Mutating an antibody Fv against a DUF559 domain-containing protein

The target is a DUF559 domain-containing protein from Alphaproteobacteria: MPRQRPPDPPVTRARRLRQSASYPETRAWQTLRRLRAHGFPVRRQHPLAGYTVDFAIARARLVIEVDGPAHQGETQQMEDAARDRALEARGWQVLRVDTETACDADALWALVCERLGL

The starting Fv, with heavy (HC) and light (LC) chains each numbered sequentially: VH: EVQLVESGGGLVKPGGSLRLSCAASGFRINGATMNWVRQAPGKGLEWVGRIRNRLLSEPTDYAAPVKGRFTISRDDSKNTLYLQMNSLKSEDTAVYYCTTVRYTASSSGVTSYWGQGTLVTVSS VL: QSVLTQPPSVSGAPGQRVTISCTGSSSNKFDPFAVYWYQQLPGTAPKLIIYGKKPAQSGVPDRFSASKSGPSASLAITGLQAEDEADYYCQSRDFSLGDAYVFGTGTKVTVL

The two are predicted to dock like this:
């Protein structure tokens, strides 16, 4: 086989993926973790219906997904729709937020409180 | 364009019943928390109650003055919110609004939608 | 029932600054970071203008802002204009009553 450029080491690739997706998620977590005091514990990176979701609030059957720029493509939107249908079939709703909202504590808090009825 | 349109208001005697409707267009109510808010003539806003999306085991909450007398429901197929009001009292006289706060993904903004209100008068 | 207290009225000349406080009673538990502000023009339904410290997505002028300090929230209107004459309500949640929504008592803004 021709010598292709080796893929990044698994640790380096995982670190890059966490960094590219984790900053908006980390900011969202700082806001969403406050929901425990209101009776809504939040789970990060939660396995659900064969997927791993960014945040799950089981008491409300609510999934919160932080959509980066890569989620703007037509193929990704079709995959997201199929994922949402699978979650909805099991009684969950999906709240998708872009990275700007995920990093905006006031906006994110207002949005999730409205969805939770807080 | 999002619209909420209340209907069903009118004159009713104390002890009577009335059912208000809120027809929504431009969005689906089944994914939103919907509220009823009332305003007595010349007075401030008073929250009546809410219906959350169907993900919670207790989907409705009510203000203390109406608990046990008012019931909020919705018909997702008709995209319509309802308020059933029983055992009406003179202090229930108000303009009744349906309202919701919405996140708009395309603008990353938050706004509110309100209907025009429907007047309920409880008088002997 | 829980009360969010606002001054009944405030007034200012055009161009001036007015502020409207919104304070929960000592028996209330509310999150000042979750305070919403509504404007109600005469004869119309209310309109959300501020959530937390952010302007709502409804063309809210930059002269509207909000702040939070301890148990109180505050709305400020700078560069006061005639079109700002309206009733203003804060709204929050009362944690002691299962997060029931509570509107403030309301403030009439008069432009002199």
């Amino acid at each position: 086989m021709p010598r292709q450029r080796p893929p990044d080491p698994p640790v380096t690739r995982a670190r890059r993926l966490r960094q590219s997706a984790s900053y908006p998620e980390t900011r969202a977590w700082q806001t969403l973790r406050r929901l425990r005091a209101h009776g809504f514990p939040v789970r990060r990176q939660h396995p659900l219906a064969g997927y791993t979701v960014d945040f799950a609030i089981a008491r409300a059957r609510l999934v919160i997904e932080v959509d980066g720029p890569a989620h703007q493509g037509e193929t990704q939107q079709m995959e997201d729709a199929a994922r949402d249908r699978a979650l909805e079939a099991r009684g969950w709703q999906v709240l998708r937020v872009d990275t700007e909202t995920a990093c905006d504590a006031d906006a994110l808090w207002a949005l999730v409180c409205e969805r939770l009825g807080l | 364009e999002v619209q909420l349109v209340e209907s069903g208001g009118g004159l009713v005697k104390p002890g009577g019943s009335l059912r208000l409707s809120c027809a929504a267009s431009g969005f689906r109510i089944n994914g939103a928390t919907m509220n009823w808010v009332r305003q007595a003539p010349g007075k401030g806003l008073e929250w009546v109650g809410r219906i959350r999306n169907r993900l919670l085991s207790e989907p409705t909450d009510y203000a203390a003055p109406v608990k046990g007398r008012f019931t909020i429901s919705r018909d997702d197929s008709k995209n319509t919110l309802y308020l059933q009001m029983n055992s009406l009292k003179s202090e229930d006289t108000a303009v009744y609004y349906c309202t919701t706060v919405r996140y708009t993904a395309s603008s990353s903004g938050v706004t509110s939608y309100w209907g025009q209100g429907t007047l309920v008068t409880v008088s002997s | 029932q829980s009360v969010l207290t606002q001054p009944p009225s405030v007034s200012g000349a055009p161009g001036q600054r007015v502020t409207i406080s919104c304070t929960g009673s000592s028996s209330n538990k509310f999150d000042p970071f979750a305070v919403y502000w509504y404007q109600q023009l005469p004869g119309t339904a209310p309109k959300l203008i501020i959530y937390g410290k952010k302007p709502a997505q409804s063309g809210v002028p930059d002269r509207f802002s909000a702040s939070k300090s301890g148990p109180s929230a505050s709305l400020a209107i700078t560069g006061l204009q005639a079109e700002d004459e309206a009733d203003y309500y804060c709204q929050s949640r009362d944690f002691s009553l299962g997060d029931a929504y509570v509107f403030g008592t309301g403030t009439k803004v008069t432009v002199l």

Every structure and outcome here is computed, and none is measured in an experiment.

1. The HC R102F variant and the starting design bind the target about equally: true or false? False; predicted binding is worse. In CDR-H3, HC R102 has no stable target contact, so its contacts do not explain the loss. With phenylalanine the binder cannot be placed reliably, and the starting design remains the current lead.

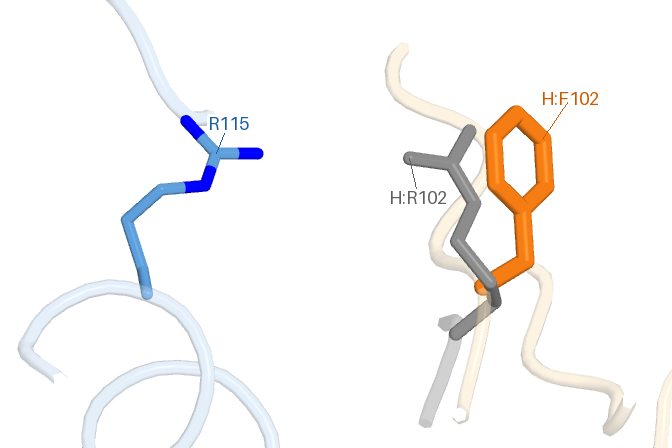
HC R102F near target R115, with the old side chain gray, the new one orange and the target blue. Dashes in these pictures mark polar contacts in a single prediction; some don't hold up in repeat predictions, and the text doesn't count them.

2. Assume LC R93L is introduced. Is binding predicted to drop? No, it is predicted to rise. The CDR-L3 arginine lies against target C113 and L118 and hydrogen-bonds to the L118 backbone. Leucine keeps only the L118 packing, the binder shifts, and HC R52 loses its bond to the target L116 backbone. A nonpolar side chain may simply be a better neighbor for the target's leucine. This variant becomes the current lead.

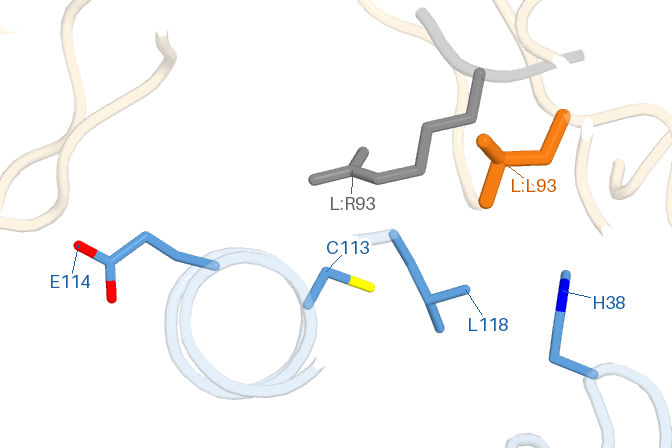
LC R93L with target H38, C113, E114 and L118.

3. Does LC L93F affect how the binder binds? It seems to: predicted binding weakens sharply. Leucine rests against target L118, whereas phenylalanine leaves no dependable binding arrangement. Both are hydrophobic, so the rigid ring may be too bulky here. Leucine stays.

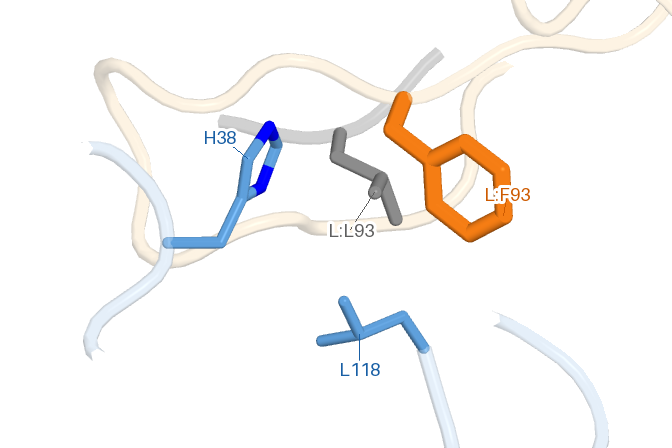
LC L93F with target H38 and L118.

4. In what direction, if any, does LC G52N + LC L93A move binding? Neither way; the prediction stays about level. In CDR-L2, glycine only grazes target D106, while asparagine packs against and hydrogen-bonds to target E100. Alanine gives up leucine's contact with target L118. The binder shifts, bringing HC T33 onto target D106, and HC N53 and HC L55 onto target W109. Meanwhile, HC R102 loses the salt bridge it makes to target E114 in the current lead, and HC Y103 leaves target L111. Gains and losses may cancel, and neither mutation is kept.

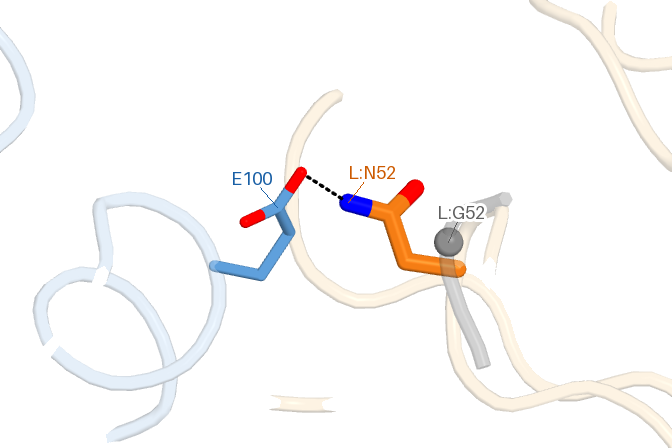
LC G52N near target E100, with the old binder overlaid on the new pose.

5. True or false: HC Y103F + LC F95L binds about as well as the current lead? False; it is predicted to bind far worse. Beforehand, HC Y103 sits against target L111 and LC F95 brushes target H38; afterward, the binder's placement is uncertain. Losing the tyrosine hydroxyl, the CDR-L3 ring or both could be responsible. The pair is dropped.

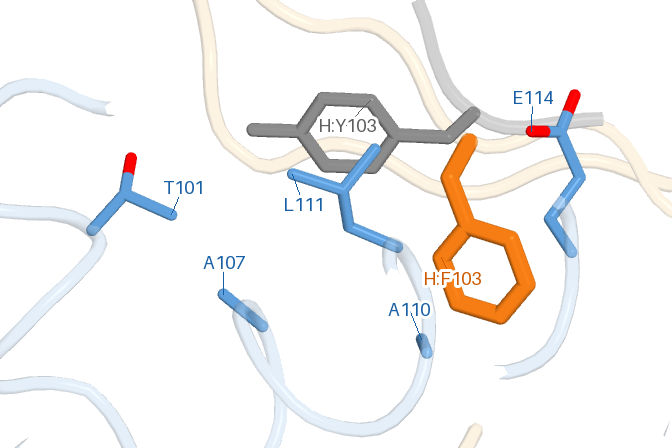
HC Y103F overlaid on the earlier pose, with target T101, A107, A110, L111 and E114.

6. Suppose HC V110I + LC Y36L is introduced. Is binding expected to fall? Yes, steeply. Both original residues make only glancing contact with target A110, and the variant has no reliable pose. Such light contacts do not explain the loss, though reshaping these side chains might disturb CDR-H3 or CDR-L1. The current lead stands.

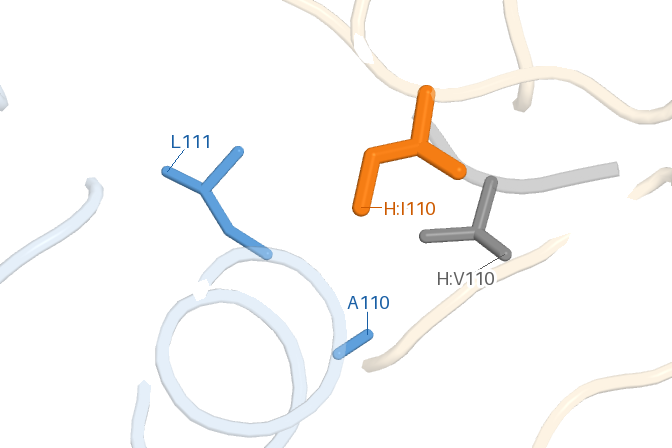
HC V110I with target A110 and L111.

7. Does HC R102I + LC K53S affect binding? It does not appear to in the prediction. Isoleucine reduces the salt bridge with target E114 to a faint touch. Serine keeps lysine's backbone hydrogen bond to target D106 and also bonds to it through its hydroxyl, while HC R52 regains its bond to the target L116 backbone. These gains may offset the lost charge pair. Neither mutation is carried forward.

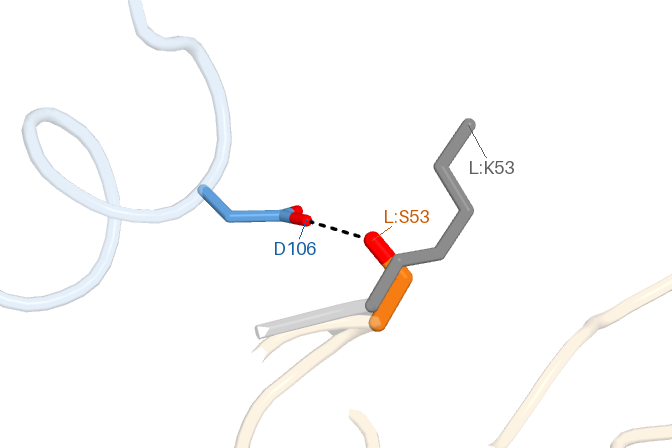
LC K53S with target D106.

8. Which way, if any, does HC Y103F + HC S108G move binding? Far downward, by prediction. Tyrosine's packing against target L111 and serine's slight contact with target T101 give way to a complex that cannot be modelled confidently. HC Y103F also appears in variant 5, which casts suspicion on losing the hydroxyl, but it is never tested alone, and glycine could loosen CDR-H3. Both are discarded.

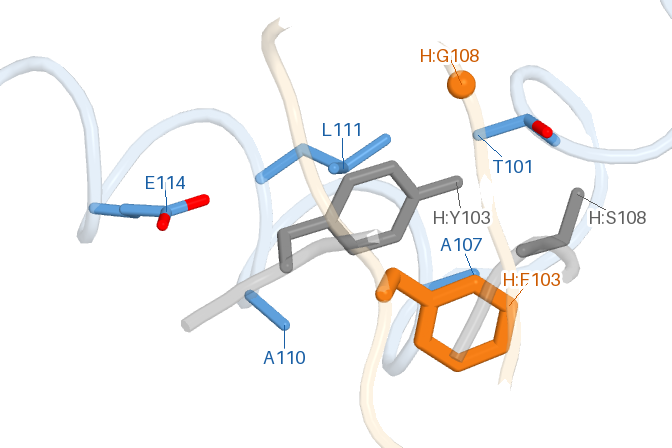
HC Y103F + HC S108G with target T101, A107, A110, L111 and E114.

9. LC L93D leaves binding about unchanged: true or false? False; predicted binding is far worse. Leucine meets target L118, but with aspartate the binder finds no convincing position. Burying a negative charge beside that nonpolar side chain is probably costly. Leucine is retained.

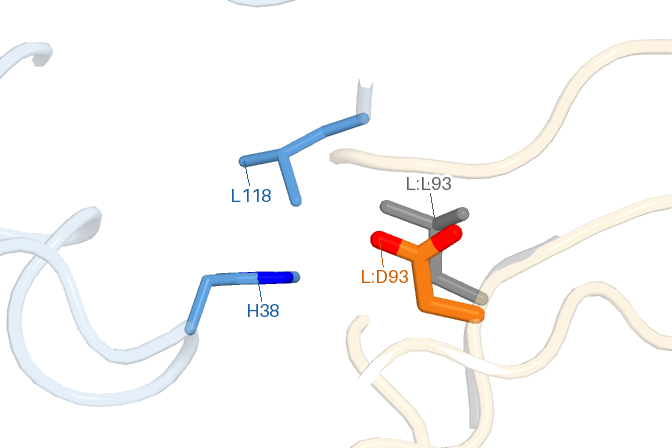
LC L93D with target H38 and L118.

10. If HC S108R is introduced, is binding predicted to drop? No, it is predicted to improve. Serine scarcely reaches target T101, whereas arginine lies along target D98 and E100 and forms salt bridges with both. LC F33 also gains contact with target D106. The long, positive side chain likely helps by reaching this acidic patch. This variant becomes the current lead.

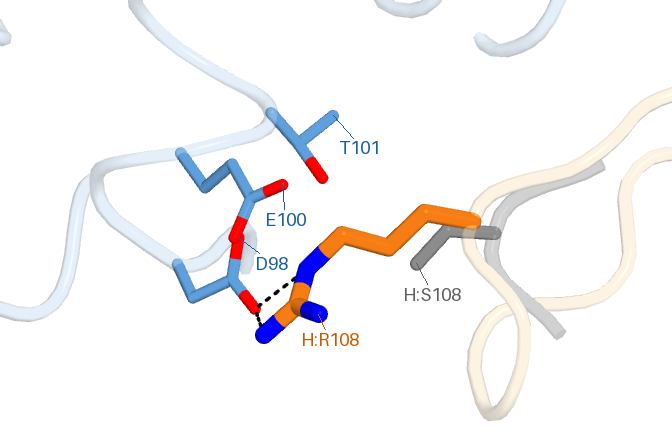
HC S108R with target D98, E100 and T101.

11. Does HC R108T + LC Y101D make a difference to binding? It seems to: modelled binding weakens greatly, and no trustworthy pose emerges. Threonine cannot supply arginine's salt bridges to target D98 and E100. Aspartate replaces a CDR-L3 tyrosine that packs against target L118 and hydrogen-bonds to its backbone. Either loss could matter, and neither mutation is kept.

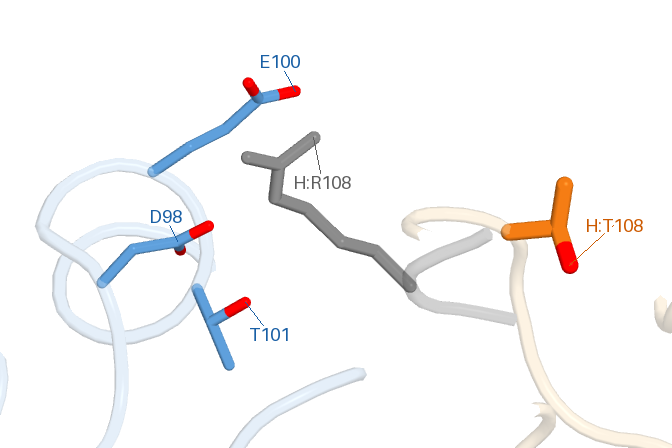
HC R108T overlaid on the earlier pose, with target D98, E100 and T101.

12. In what direction, if any, does HC L55R + LC D99S move binding? Upward, in the prediction. In CDR-H2, arginine preserves leucine's packing against target Q93 and adds hydrogen bonds to the backbone of target R61 and G91. In CDR-L3, serine keeps aspartate's hydrogen bond to target H38 but not its packing against H38 and L118. LC D31 gains contact with target H38, while LC F33 leaves target A105 and D106. The new backbone bonds plausibly help, though the two mutations' effects cannot be separated here. Both enter the current lead.

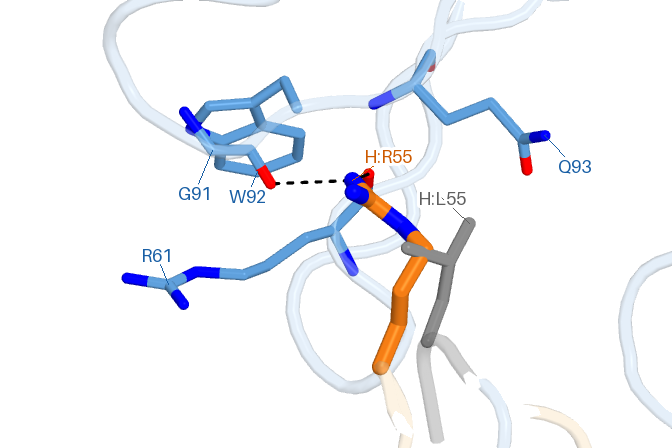
HC L55R with target R61, G91, W92 and Q93.

13. True or false: LC K53S + LC S99D and the current lead bind about equally? False; the variant is predicted to bind worse. Serine again adds a hydrogen bond to target D106, and aspartate restores packing against target H38 and L118. HC R55 gains a bond to target Q93, but HC E58 loses a salt bridge to target R59. That loss, or the binder's more negative charge, may outweigh the added contacts. The pair is set aside.

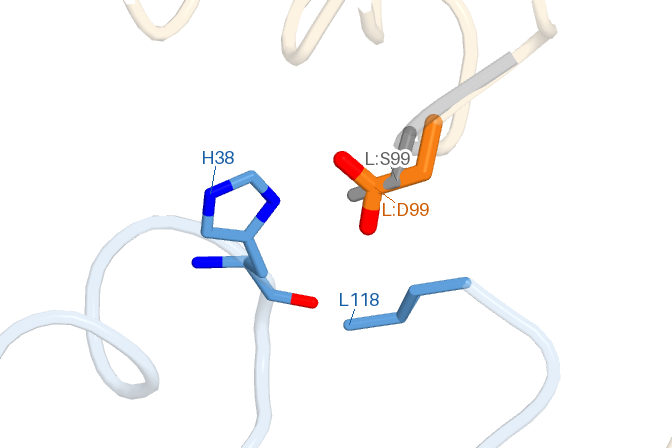
LC S99D with target H38 and L118.

14. Assume HC A105V + HC V110L is introduced. Is binding predicted to fall? No, it is predicted to rise. Alanine has no lasting target contact, while HC V105 reaches target L111. HC L110 skims target A110, as valine does, and now E114 too. HC Y103 trades a backbone hydrogen bond to target E114 for packing against target A107, A110 and E114. Together, the larger nonpolar side chains may fit CDR-H3 more snugly to this helix. Both are kept.

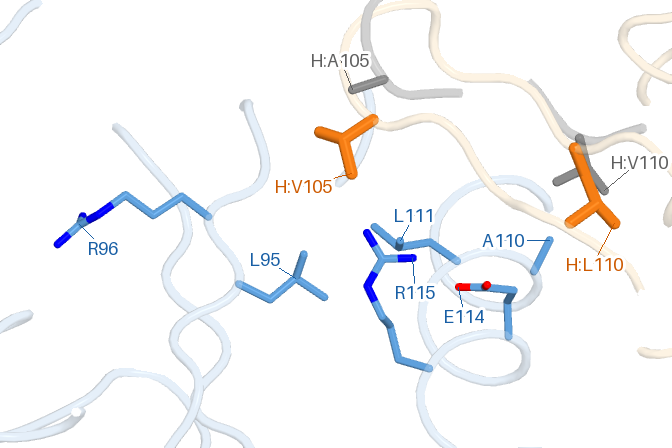
HC A105V + HC V110L with target L95, R96, A110, L111, E114 and R115.

The best design carries HC L55R + HC A105V + HC S108R + HC V110L + LC R93L + LC D99S. Its interface is modelled with confidence, and it is predicted to bind far better than the start: VH: EVQLVESGGGLVKPGGSLRLSCAASGFRINGATMNWVRQAPGKGLEWVGRIRNRRLSEPTDYAAPVKGRFTISRDDSKNTLYLQMNSLKSEDTAVYYCTTVRYTVSSRGLTSYWGQGTLVTVSS VL: QSVLTQPPSVSGAPGQRVTISCTGSSSNKFDPFAVYWYQQLPGTAPKLIIYGKKPAQSGVPDRFSASKSGPSASLAITGLQAEDEADYYCQSLDFSLGSAYVFGTGTKVTVL

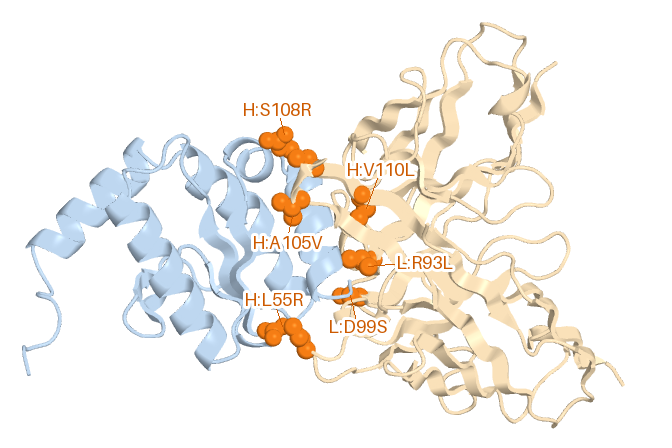
The final complex, with the target pale blue, the binder pale orange and side chains that differ from the start as orange spheres.

What does this target want from a binder? The predictions favor nonpolar packing flanked by matched charges. Target L118 suits leucine at LC 93 and tyrosine at LC 101. The helix around target L111 suits HC Y103, along with HC V105 and HC L110 as a pair. Acidic target residues take positive partners: HC R108 for D98 and E100, HC R102 for E114, LC K54 for D104 and LC K68 for D106. Arginines at HC 50, 52 and 55 hydrogen-bond to the target's backbone, while the small, neutral LC S99 bonds to target H38.

The predictions disfavor phenylalanine, aspartate or arginine at LC 93, and phenylalanine at HC 102. Replacing HC Y103, LC Y36, LC F95 or LC Y101 also looks risky, although that evidence comes only from paired mutations.